Mutations in an antibody Fv directed at a DUF6894 domain-containing protein

The site on this DUF6894 domain-containing protein from Rhizobiaceae posed a mixed chemical problem. Hydrophobic side chains from its helix and strands lay among many carboxylates, so a binder had to cover nonpolar surface without burying charges unpaired. All structures and effects described here were computed, not measured by experiment.

Target sequence: MPHFYFNLVDHEGFSGGEEAYAFPDVATALVEAEIVLAEMALDGLPQGPLGRLEVEVLDEARVCVGKVSLELRRQIFP

Starting antibody Fv: VH: EVQLVESGGGVVQPGGSLRLSCVASGFNFSSARMNWVRQAPGKGLEWVAFVGNREYRKYYAESVRGRFTISRDDSKNTVFLQMDSLRPEDTAIYYCAKESEYIVIGRLRKVLEHWGQGTLVTVSS VL: QSALTQPASVSGSPGQSITISCTGTSSNNIGYHSVSWYRQHPGEAPKAIIFDDSRRLSGISNRFSGSKFGNTASLTISGLQAEDEADYYCAAGVGSKRWLFGGGTKVTVL

In silico complex, binder last:
């Protein structure tokens, strides 16, 4: 079963990525990344023009094989 | 009723290792965020480590980074603290604590609402 | 500086009110963070009493009140009773990544 690393990214920088976790494939790992992305959003919505939340999924060689991200867009209509 | 029960404390020499366990009940463990907080004898509370709703979302106090590893096993409703390269200053009661979250007008408010009774770790030569 | 500043001790007589302060640093300004308060009786685990600066946890007497102004939070215990003799800690949830505790205040009931 392949192993994946998960890097967490917000405007405060990177975290995570210390240990690998087994999943059947990249698609399954991305579903798990979405669940963590939702938890991060509960802790604080992304802010500012460069603000977004990301979870990067890396293979055993530390190569990014997928990512999920969340941006907040606000539009005020006249 | 939320319950948290720590175990695995003991006496160990400097440079040794211990693994603490915290068995949880009375709530949805897979959705919970868990922390270890320690208290040296006669001293205050010091946050040690955090694990999110998935094991790969982890954070550590600078004083333990690289030596301690937090983990969780949701099938056993258990959070662990693996403590390596122990030092005399790691001597403390180690508490397992559960975060509770309250949404107030679009903002998340959090508190360490539930605590275990702690397990004592003594590191002495 | 990794800890919030609290007085080492505060004392009062039964029936009086006391206030415990909790001050952040310039790098850890608690005005931007929810503050929570914890009571610890000797030999026991901490118990959460206040969250979000001023909200009481379920089952906590209304004799406990919290406030925050700028970089300083306060816990007030009115109608002081012998059972209030304990150590009290403030804490701020510094984002999602860590908790920062105060040094603790020992409350003595005279």
């Amino acid at each position: 079963m392949p192993h994946f690393y998960f890097n967490l990214v917000d405007h405060e920088g990177f975290s995570g990525g210390e240990e690998a976790y087994a999943f059947p494939d990249v698609a399954t790992a991305l579903v798990e990344a979405e669940i963590v992305l939702a938890e991060m959003a509960l802790d604080g919505l992304p802010q500012g023009p460069l603000g977004r939340l990301e979870v990067e999924v890396l293979d055993e060689a530390r190569v990014c094989v997928g990512k999920v991200s969340l941006e907040l867009r606000r539009q005020i209509f006249p | 009723e939320v319950q948290l029960v720590e175990s695995g404390g003991g006496v160990v020499q400097p440079g040794g290792s211990l693994r603490l366990s915290c068995v949880a009940s009375g709530f949805n463990f897979s959705s919970a965020r868990m922390n270890w907080v320690r208290q040296a004898p006669g001293k205050g509370l010091e946050w040690v480590a955090f694990v999110g709703n998935r094991e790969y979302r982890k954070y550590y106090a600078e004083s333990v980074r690289g030596r301690f590893t937090i983990s969780r096993d949701d099938s056993k409703n258990t959070v662990f603290l693996q403590m390596d390269s122990l030092r005399p200053e790691d001597t403390a009661i180690y508490y397992c604590a559960k975060e509770s979250e309250y949404i107030v007008i679009g903002r998340l408010r959090k508190v360490l609402e539930h605590w275990g009774q702690g397990t004592l770790v003594t590191v002495s030569s | 500086q990794s800890a919030l500043t609290q007085p080492a001790s505060v004392s009062g007589s039964p029936g009086q009110s006391i206030t415990i302060s909790c001050t952040g640093t310039s790098s850890n300004n608690i005005g931007y963070h929810s503050v929570s308060w914890y009571r610890q009786h000797p030999g026991e685990a901490p118990k959460a009493i206040i969250f979000d600066d001023s909200r009481r946890l379920s089952g906590i007497s209304n004799r406990f009140s919290g406030s925050k102004f700028g970089n300083t939070a306060s816990l007030t215990i009115s109608g002081l009773q012998a059972e209030d003799e304990a150590d009290y800690y403030c804490a701020a949830g510094v984002g999602s990544k860590r908790w920062l505790f105060g040094g603790g205040t020992k409350v003595t009931v005279l």

Numbering is sequential along each chain. H: and L: mark the binder's heavy and light chains, and residues without a prefix belong to the target. Each step was compared with the baseline, the best design up to that point.

In the starting model, CDR-H2 supplied most of the interface. H:Y56 lay against F6, Y21, E32 and V36, while H:R57 covered L8, V36 and M40 and formed salt bridges with E39 and D43. H:R54 paired with E32 and H:K58 with E19. From the other heavy-chain loops, H:R33 paired with D43 and H:L108 touched L42.

In step 1, H:R33Y/H:Y56D/H:Y59V was predicted to reduce affinity greatly, and the baseline stood. No reliable complex emerged. The mutations removed the charge facing D43, shortened the residue beside S15 and put a carboxylate where a ring had met F6, Y21 and V36. That charge, close to E32, was plausibly unfavorable.

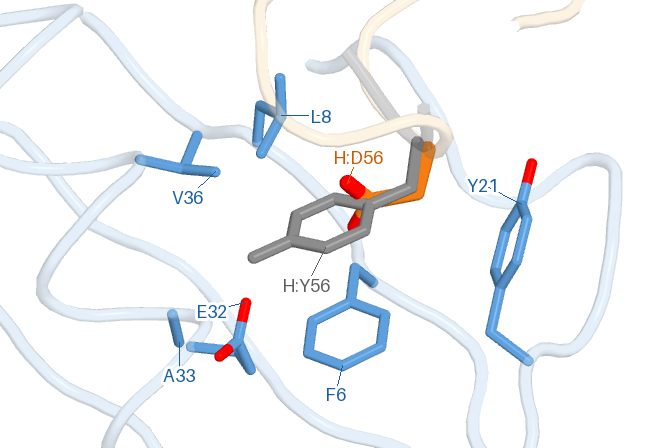
H:Y56D laid onto the earlier pose near F6, Y21, E32 and V36, with the old side chain gray, the new one orange and target residues blue. Here and below, any dashes link polar atoms that lie close in one sampled model; the text counts only contacts that most of the models share.

In step 2, H:Y56K/H:R57D sharply lowered computed affinity and was discarded. The binding mode became uncertain. Lysine offered no ring to the hydrophobic patch, and aspartate at H:57 would be expected to repel E39 and D43, the former partners of the arginine.

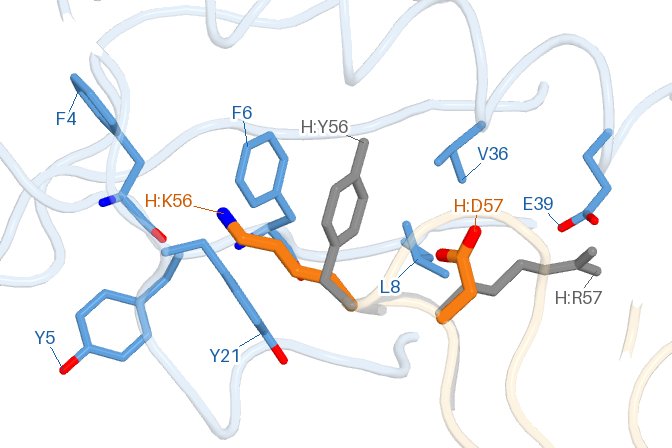
H:Y56K/H:R57D laid onto the earlier pose near F6, L8, Y21, V36 and E39.

After H:N53L/L:G93N/L:K97R in step 3, modelled binding improved, and this variant became the baseline. In CDR-L3, L:K97 had only grazed E12, whereas L:R97 rested against it, paired with D10 and hydrogen-bonded to the G13 backbone. The branched guanidinium group probably suited this acidic loop. H:L53 kept the backbone hydrogen bond to E39, and L:N93 made no lasting contact. New links also joined H:K110 and L:S96 to D43, and L:R98 to E12, so no single mutation could be credited.

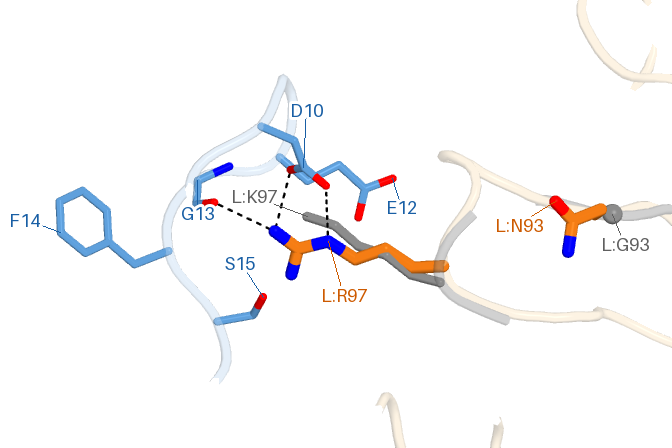
L:K97R/L:G93N with D10, E12, G13, F14 and S15.

The step 4 pair, L:S96Y/L:R97Y, was likely detrimental to binding and was not kept. L:Y96 reached H11, D43 and G44 but lacked the serine's hydrogen bond to the D43 backbone. L:Y97 gave up the bonds to D10 and G13 and only brushed E12. Added aromatic contact apparently did not compensate for the lost polar interactions.

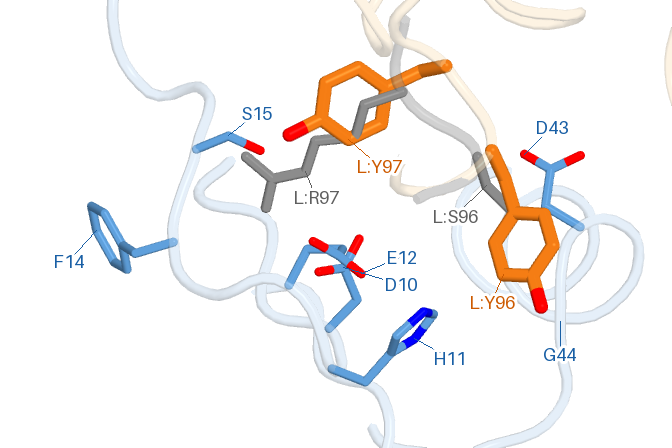
L:S96Y/L:R97Y with D10, H11, E12, D43 and G44.

In step 5, H:L53N/H:R107S/H:K110Y/L:S34Y weakened the predicted interaction and was set aside. In CDR-H3, the H:K110 salt bridge to D43 became a tyrosine hydrogen bond. Position H:53 kept its E39 contacts, and the other two positions remained out of steady contact. The H:R33–E39, L:R97–G13 and L:R98–E12 links also disappeared. Removing positive charge near an acidic surface may have contributed.

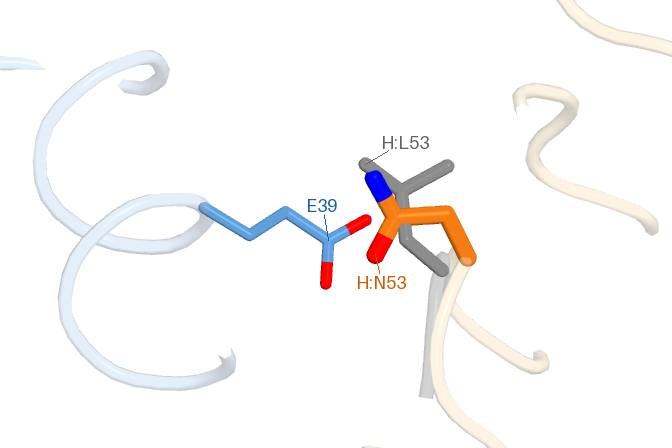
H:L53N with E39.

Step 6, H:E55W/H:R107H/H:K110N/L:R97I, was predicted to reduce affinity substantially, leaving the baseline unchanged. The model gave no dependable placement. Neutral residues replaced the partners of D43 and D10, and a bulky indole replaced the glutamate beside Y21. Their separate effects could not be resolved.

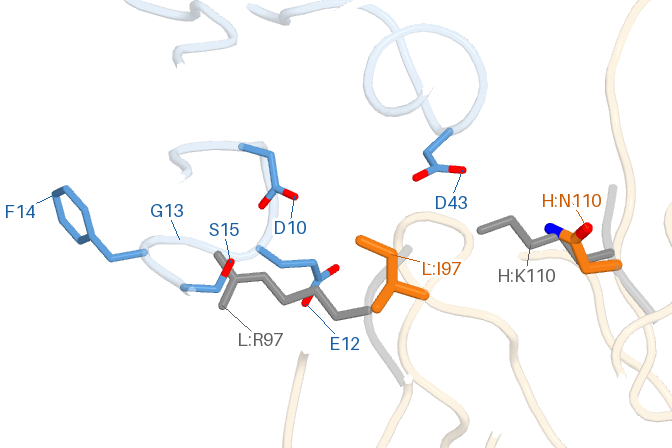
L:R97I/H:K110N with D10, E12, G13 and D43.

In step 7, H:F50G/H:R54G/H:R57I/H:K58I lowered computed affinity by a wide margin and was dropped. No well-defined complex formed. CDR-H2 lost the basic residues that had paired with E32, E39, D43 and E19, along with a ring at the edge of E39. Isoleucine could supply nonpolar surface but could not neutralize these carboxylates.

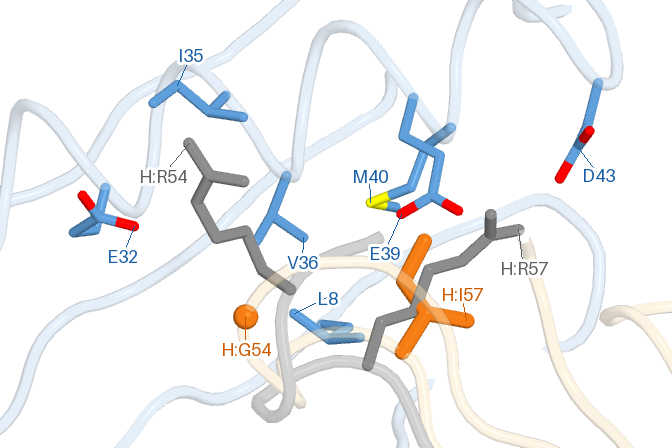
H:R57I/H:R54G laid onto the earlier pose near L8, E32, V36, E39, M40 and D43.

Modelled binding improved after L:S34D/L:S96G in step 8, and both mutations were carried forward. The mutated residues' own contacts did not explain this: L:D34 had no stable partner, and L:G96 lost the hydrogen bond to D43. Elsewhere, H:R54 settled against E32, L:R97 paired with E12, and H:Y56 gained a hydrogen bond to the E32 backbone while leaving F23. A small repositioning of the binder was a possible cause.

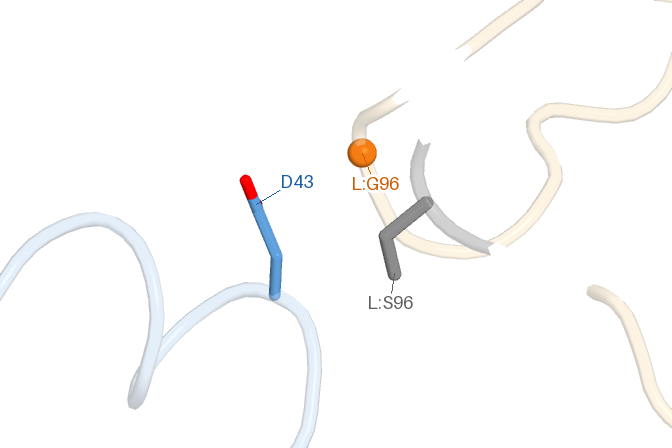
L:S96G with D43.

In step 9, H:R57K/H:Y59N was likely very detrimental to binding and was rejected. The complex could not be modelled with confidence, although charge was conserved. Lysine may have been unable to span E39 and D43 while also covering L8, V36 and M40. H:Y59 had only skimmed L8, D10 and S15, but a role for its replacement could not be excluded.

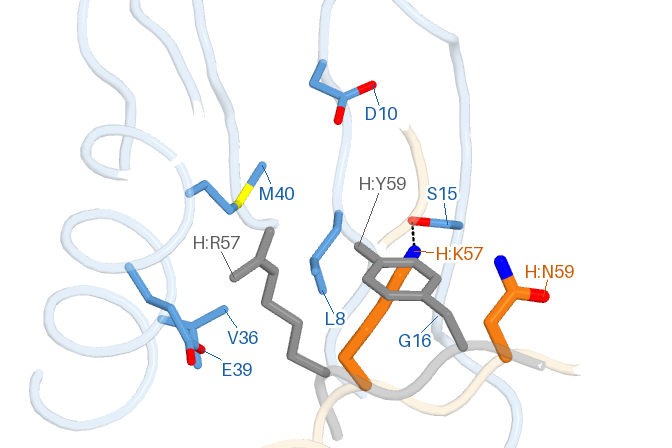
H:R57K/H:Y59N with L8, D10, S15, V36, E39 and M40.

In step 10, H:Y56F/L:H33D strengthened the predicted interaction and set a new baseline. H:F56 lay among F6, L8, Y21, E32 and V36, without the tyrosine's hydrogen bonds to the E32 and A33 backbone. L:D33 made no persistent contact, and the salt bridges from L:R97 and L:R98 to E12 were lost. The result suggested that this largely nonpolar pocket needed the ring more than the hydroxyl.

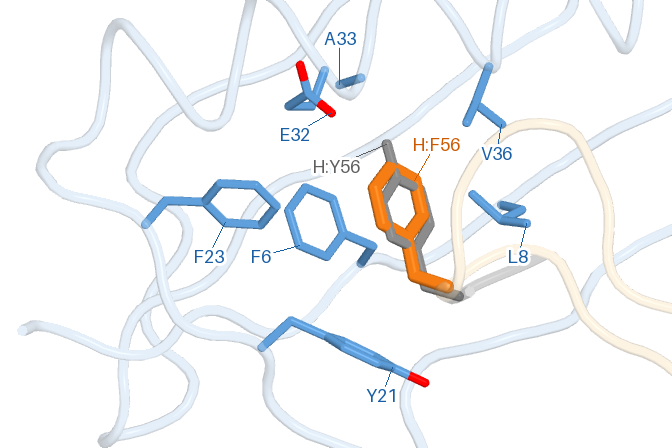
H:Y56F with F6, L8, Y21, E32, A33 and V36.

Step 11, H:K58V/L:R97H, was predicted to reduce affinity markedly and was not adopted. H:V58 lost the lysine's bonds to E19 and Y21. L:H97 hydrogen-bonded to E12 but no longer engaged D10 or G13, as might be expected of a shorter, mostly neutral side chain. H:F56 also exchanged contact with L8 for F23, and a restored L:R98–E12 salt bridge evidently did not offset the losses.

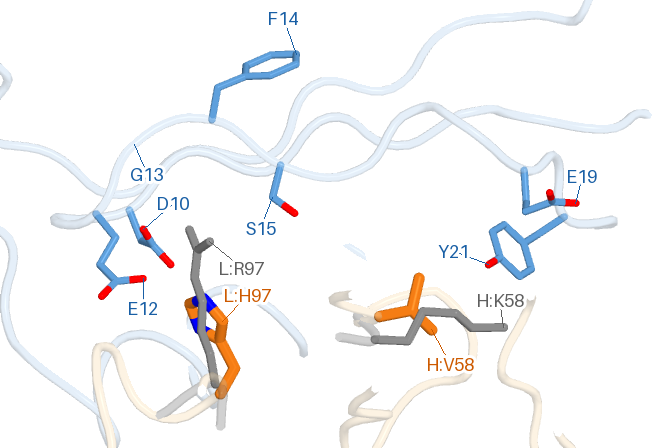
L:R97H/H:K58V with D10, E12, G13, E19 and Y21.

In step 12, H:R54E/H:F56W steeply lowered computed affinity, so the baseline remained. No convincing binding mode was found. Glutamate placed a like charge opposite E32, where arginine had formed a salt bridge while lying along I35 and V36. Tryptophan may also have been too large for the pocket.

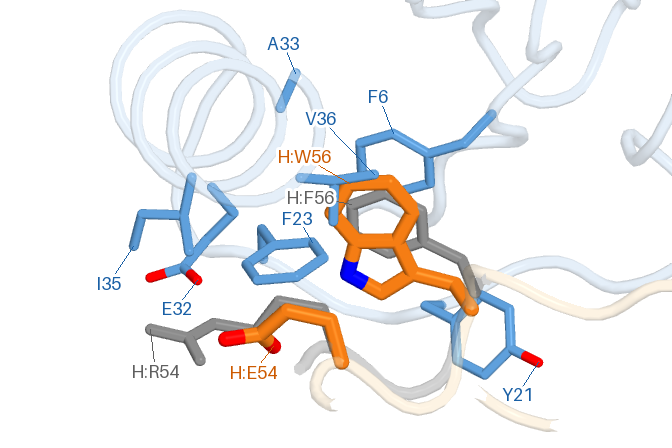
H:F56W/H:R54E with F6, Y21, E32, I35 and V36.

After H:S31I/H:K58S/H:I105K/L:Y32S in step 13, modelled binding improved, and the variant took over as baseline. None of the new side chains held a contact with the target, and H:S58 gave up the bonds to E19 and Y21. The only added contact, between H:L53 and I35, did not clearly account for the gain. The lysine at H:58 was thus dispensable in this setting, suggesting that the step 11 loss came from L:R97H or from valine specifically.

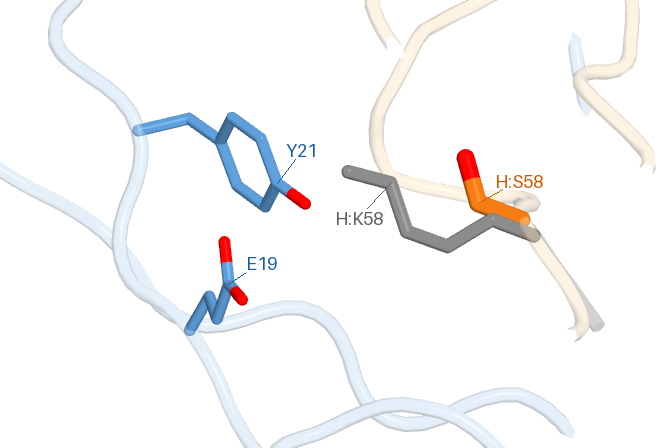
H:K58S with E19 and Y21.

The step 14 pair, H:F56I/L:R97E, was likely highly detrimental to binding and was discarded. The binder's position became unreliable. Branched isoleucine probably fitted poorly where a flat ring had met F6 and Y21, and glutamate at L:97 would be expected to repel D10 and E12.

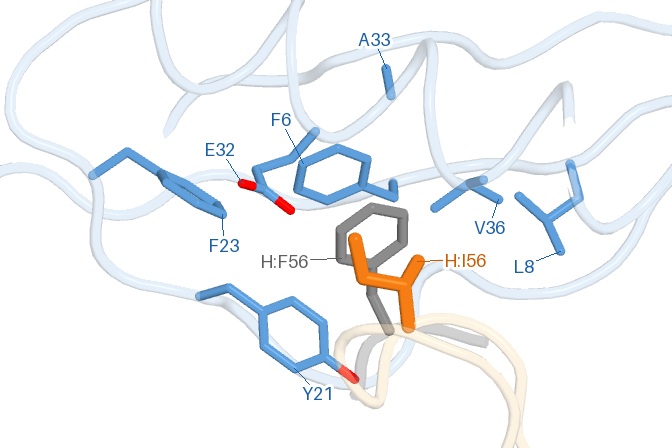
H:F56I with F6, L8, Y21, E32 and V36.

In step 15, H:G52A/H:L108W/L:G95R/L:R97G greatly weakened the predicted interaction and was not retained. H:A52 remained marginal to E39, and H:W108 met L42 as leucine had. L:R95 reached H11, G44, Q47 and the L45 backbone, but L:G97 left D10, E12 and G13 behind. The H:L53–I35 and H:Y59–S15 contacts were also lost. New hydrogen bonds to the L42 and D43 backbone apparently could not replace the hold on the acidic loop.

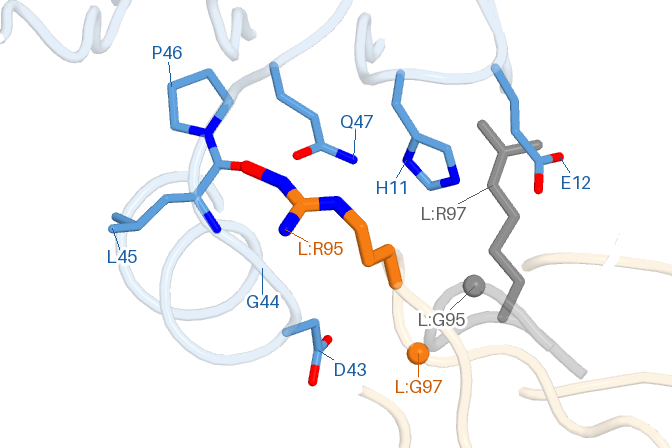
L:G95R/L:R97G with H11, E12, D43, G44, L45 and Q47.

In step 16, H:G52A/H:L53F/H:F56V/L:G96S was predicted to reduce affinity considerably and was set aside. H:V56 stayed in the pocket but no longer reached L8, and H:F53 kept E39 but lost I35. H:A52 changed little, while L:S96 regained contact with D43. H:R33 lost its salt bridge to E39, and H:R54 shifted toward that residue. An underfilled pocket was one plausible cause.

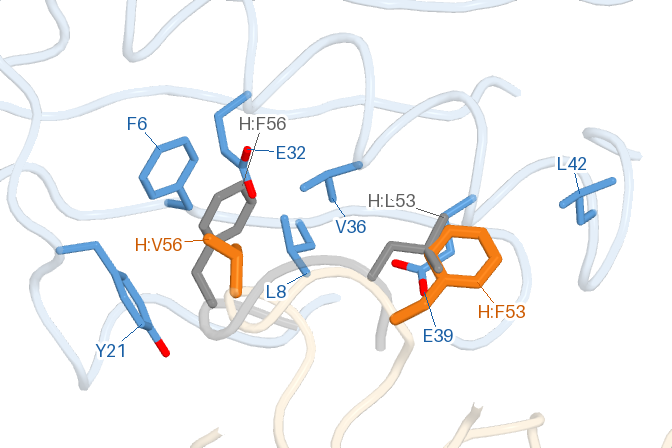
H:F56V/H:L53F with F6, L8, Y21, V36 and E39.

The best design overall was that of step 13, which combined the mutations of steps 3, 8, 10 and 13. It was predicted to bind far better than the starting Fv, and its interface was modelled with confidence.

Final design: VH: EVQLVESGGGVVQPGGSLRLSCVASGFNFSIARMNWVRQAPGKGLEWVAFVGLREFRSYYAESVRGRFTISRDDSKNTVFLQMDSLRPEDTAIYYCAKESEYIVKGRLRKVLEHWGQGTLVTVSS VL: QSALTQPASVSGSPGQSITISCTGTSSNNIGSDDVSWYRQHPGEAPKAIIFDDSRRLSGISNRFSGSKFGNTASLTISGLQAEDEADYYCAANVGGRRWLFGGGTKVTVL

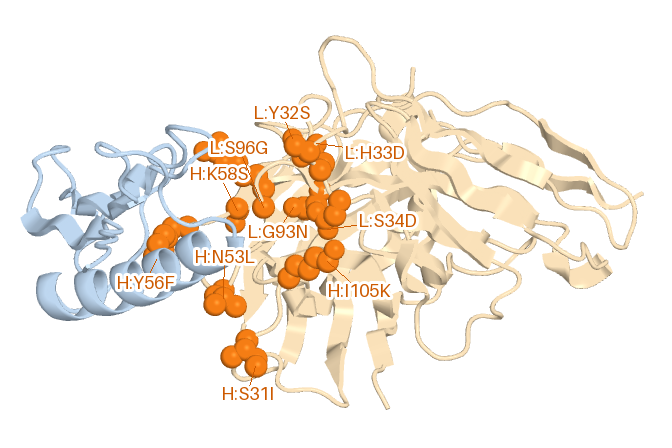
The final complex, with the target pale blue, the binder pale orange and side chains that differ from the start shown as orange spheres.

Taken together, the predictions favored a six-membered aromatic ring at H:56, set among F6, L8, Y21 and V36, with phenylalanine in the best design. Around it they favored long basic side chains: H:R54 at E32, H:R57 and H:R33 at E39 and D43, H:K110 at D43, and L:R97 at D10 and the G13 backbone. H:L53 and H:L108 added nonpolar contact with I35 and L42. At the periphery, H:E55 met Y21, H:Y59 bonded to S15 and framework H:R65 paired with E18, while H:58 and L:96 tolerated small residues.

The predictions disfavored variants with charged, aliphatic or larger residues at H:56, acidic residues facing the target's carboxylates, and any tested replacement of H:R57 or L:R97, including lysine at H:57. Because every step combined mutations, these preferences were inferred from recurring patterns and not from isolated substitutions.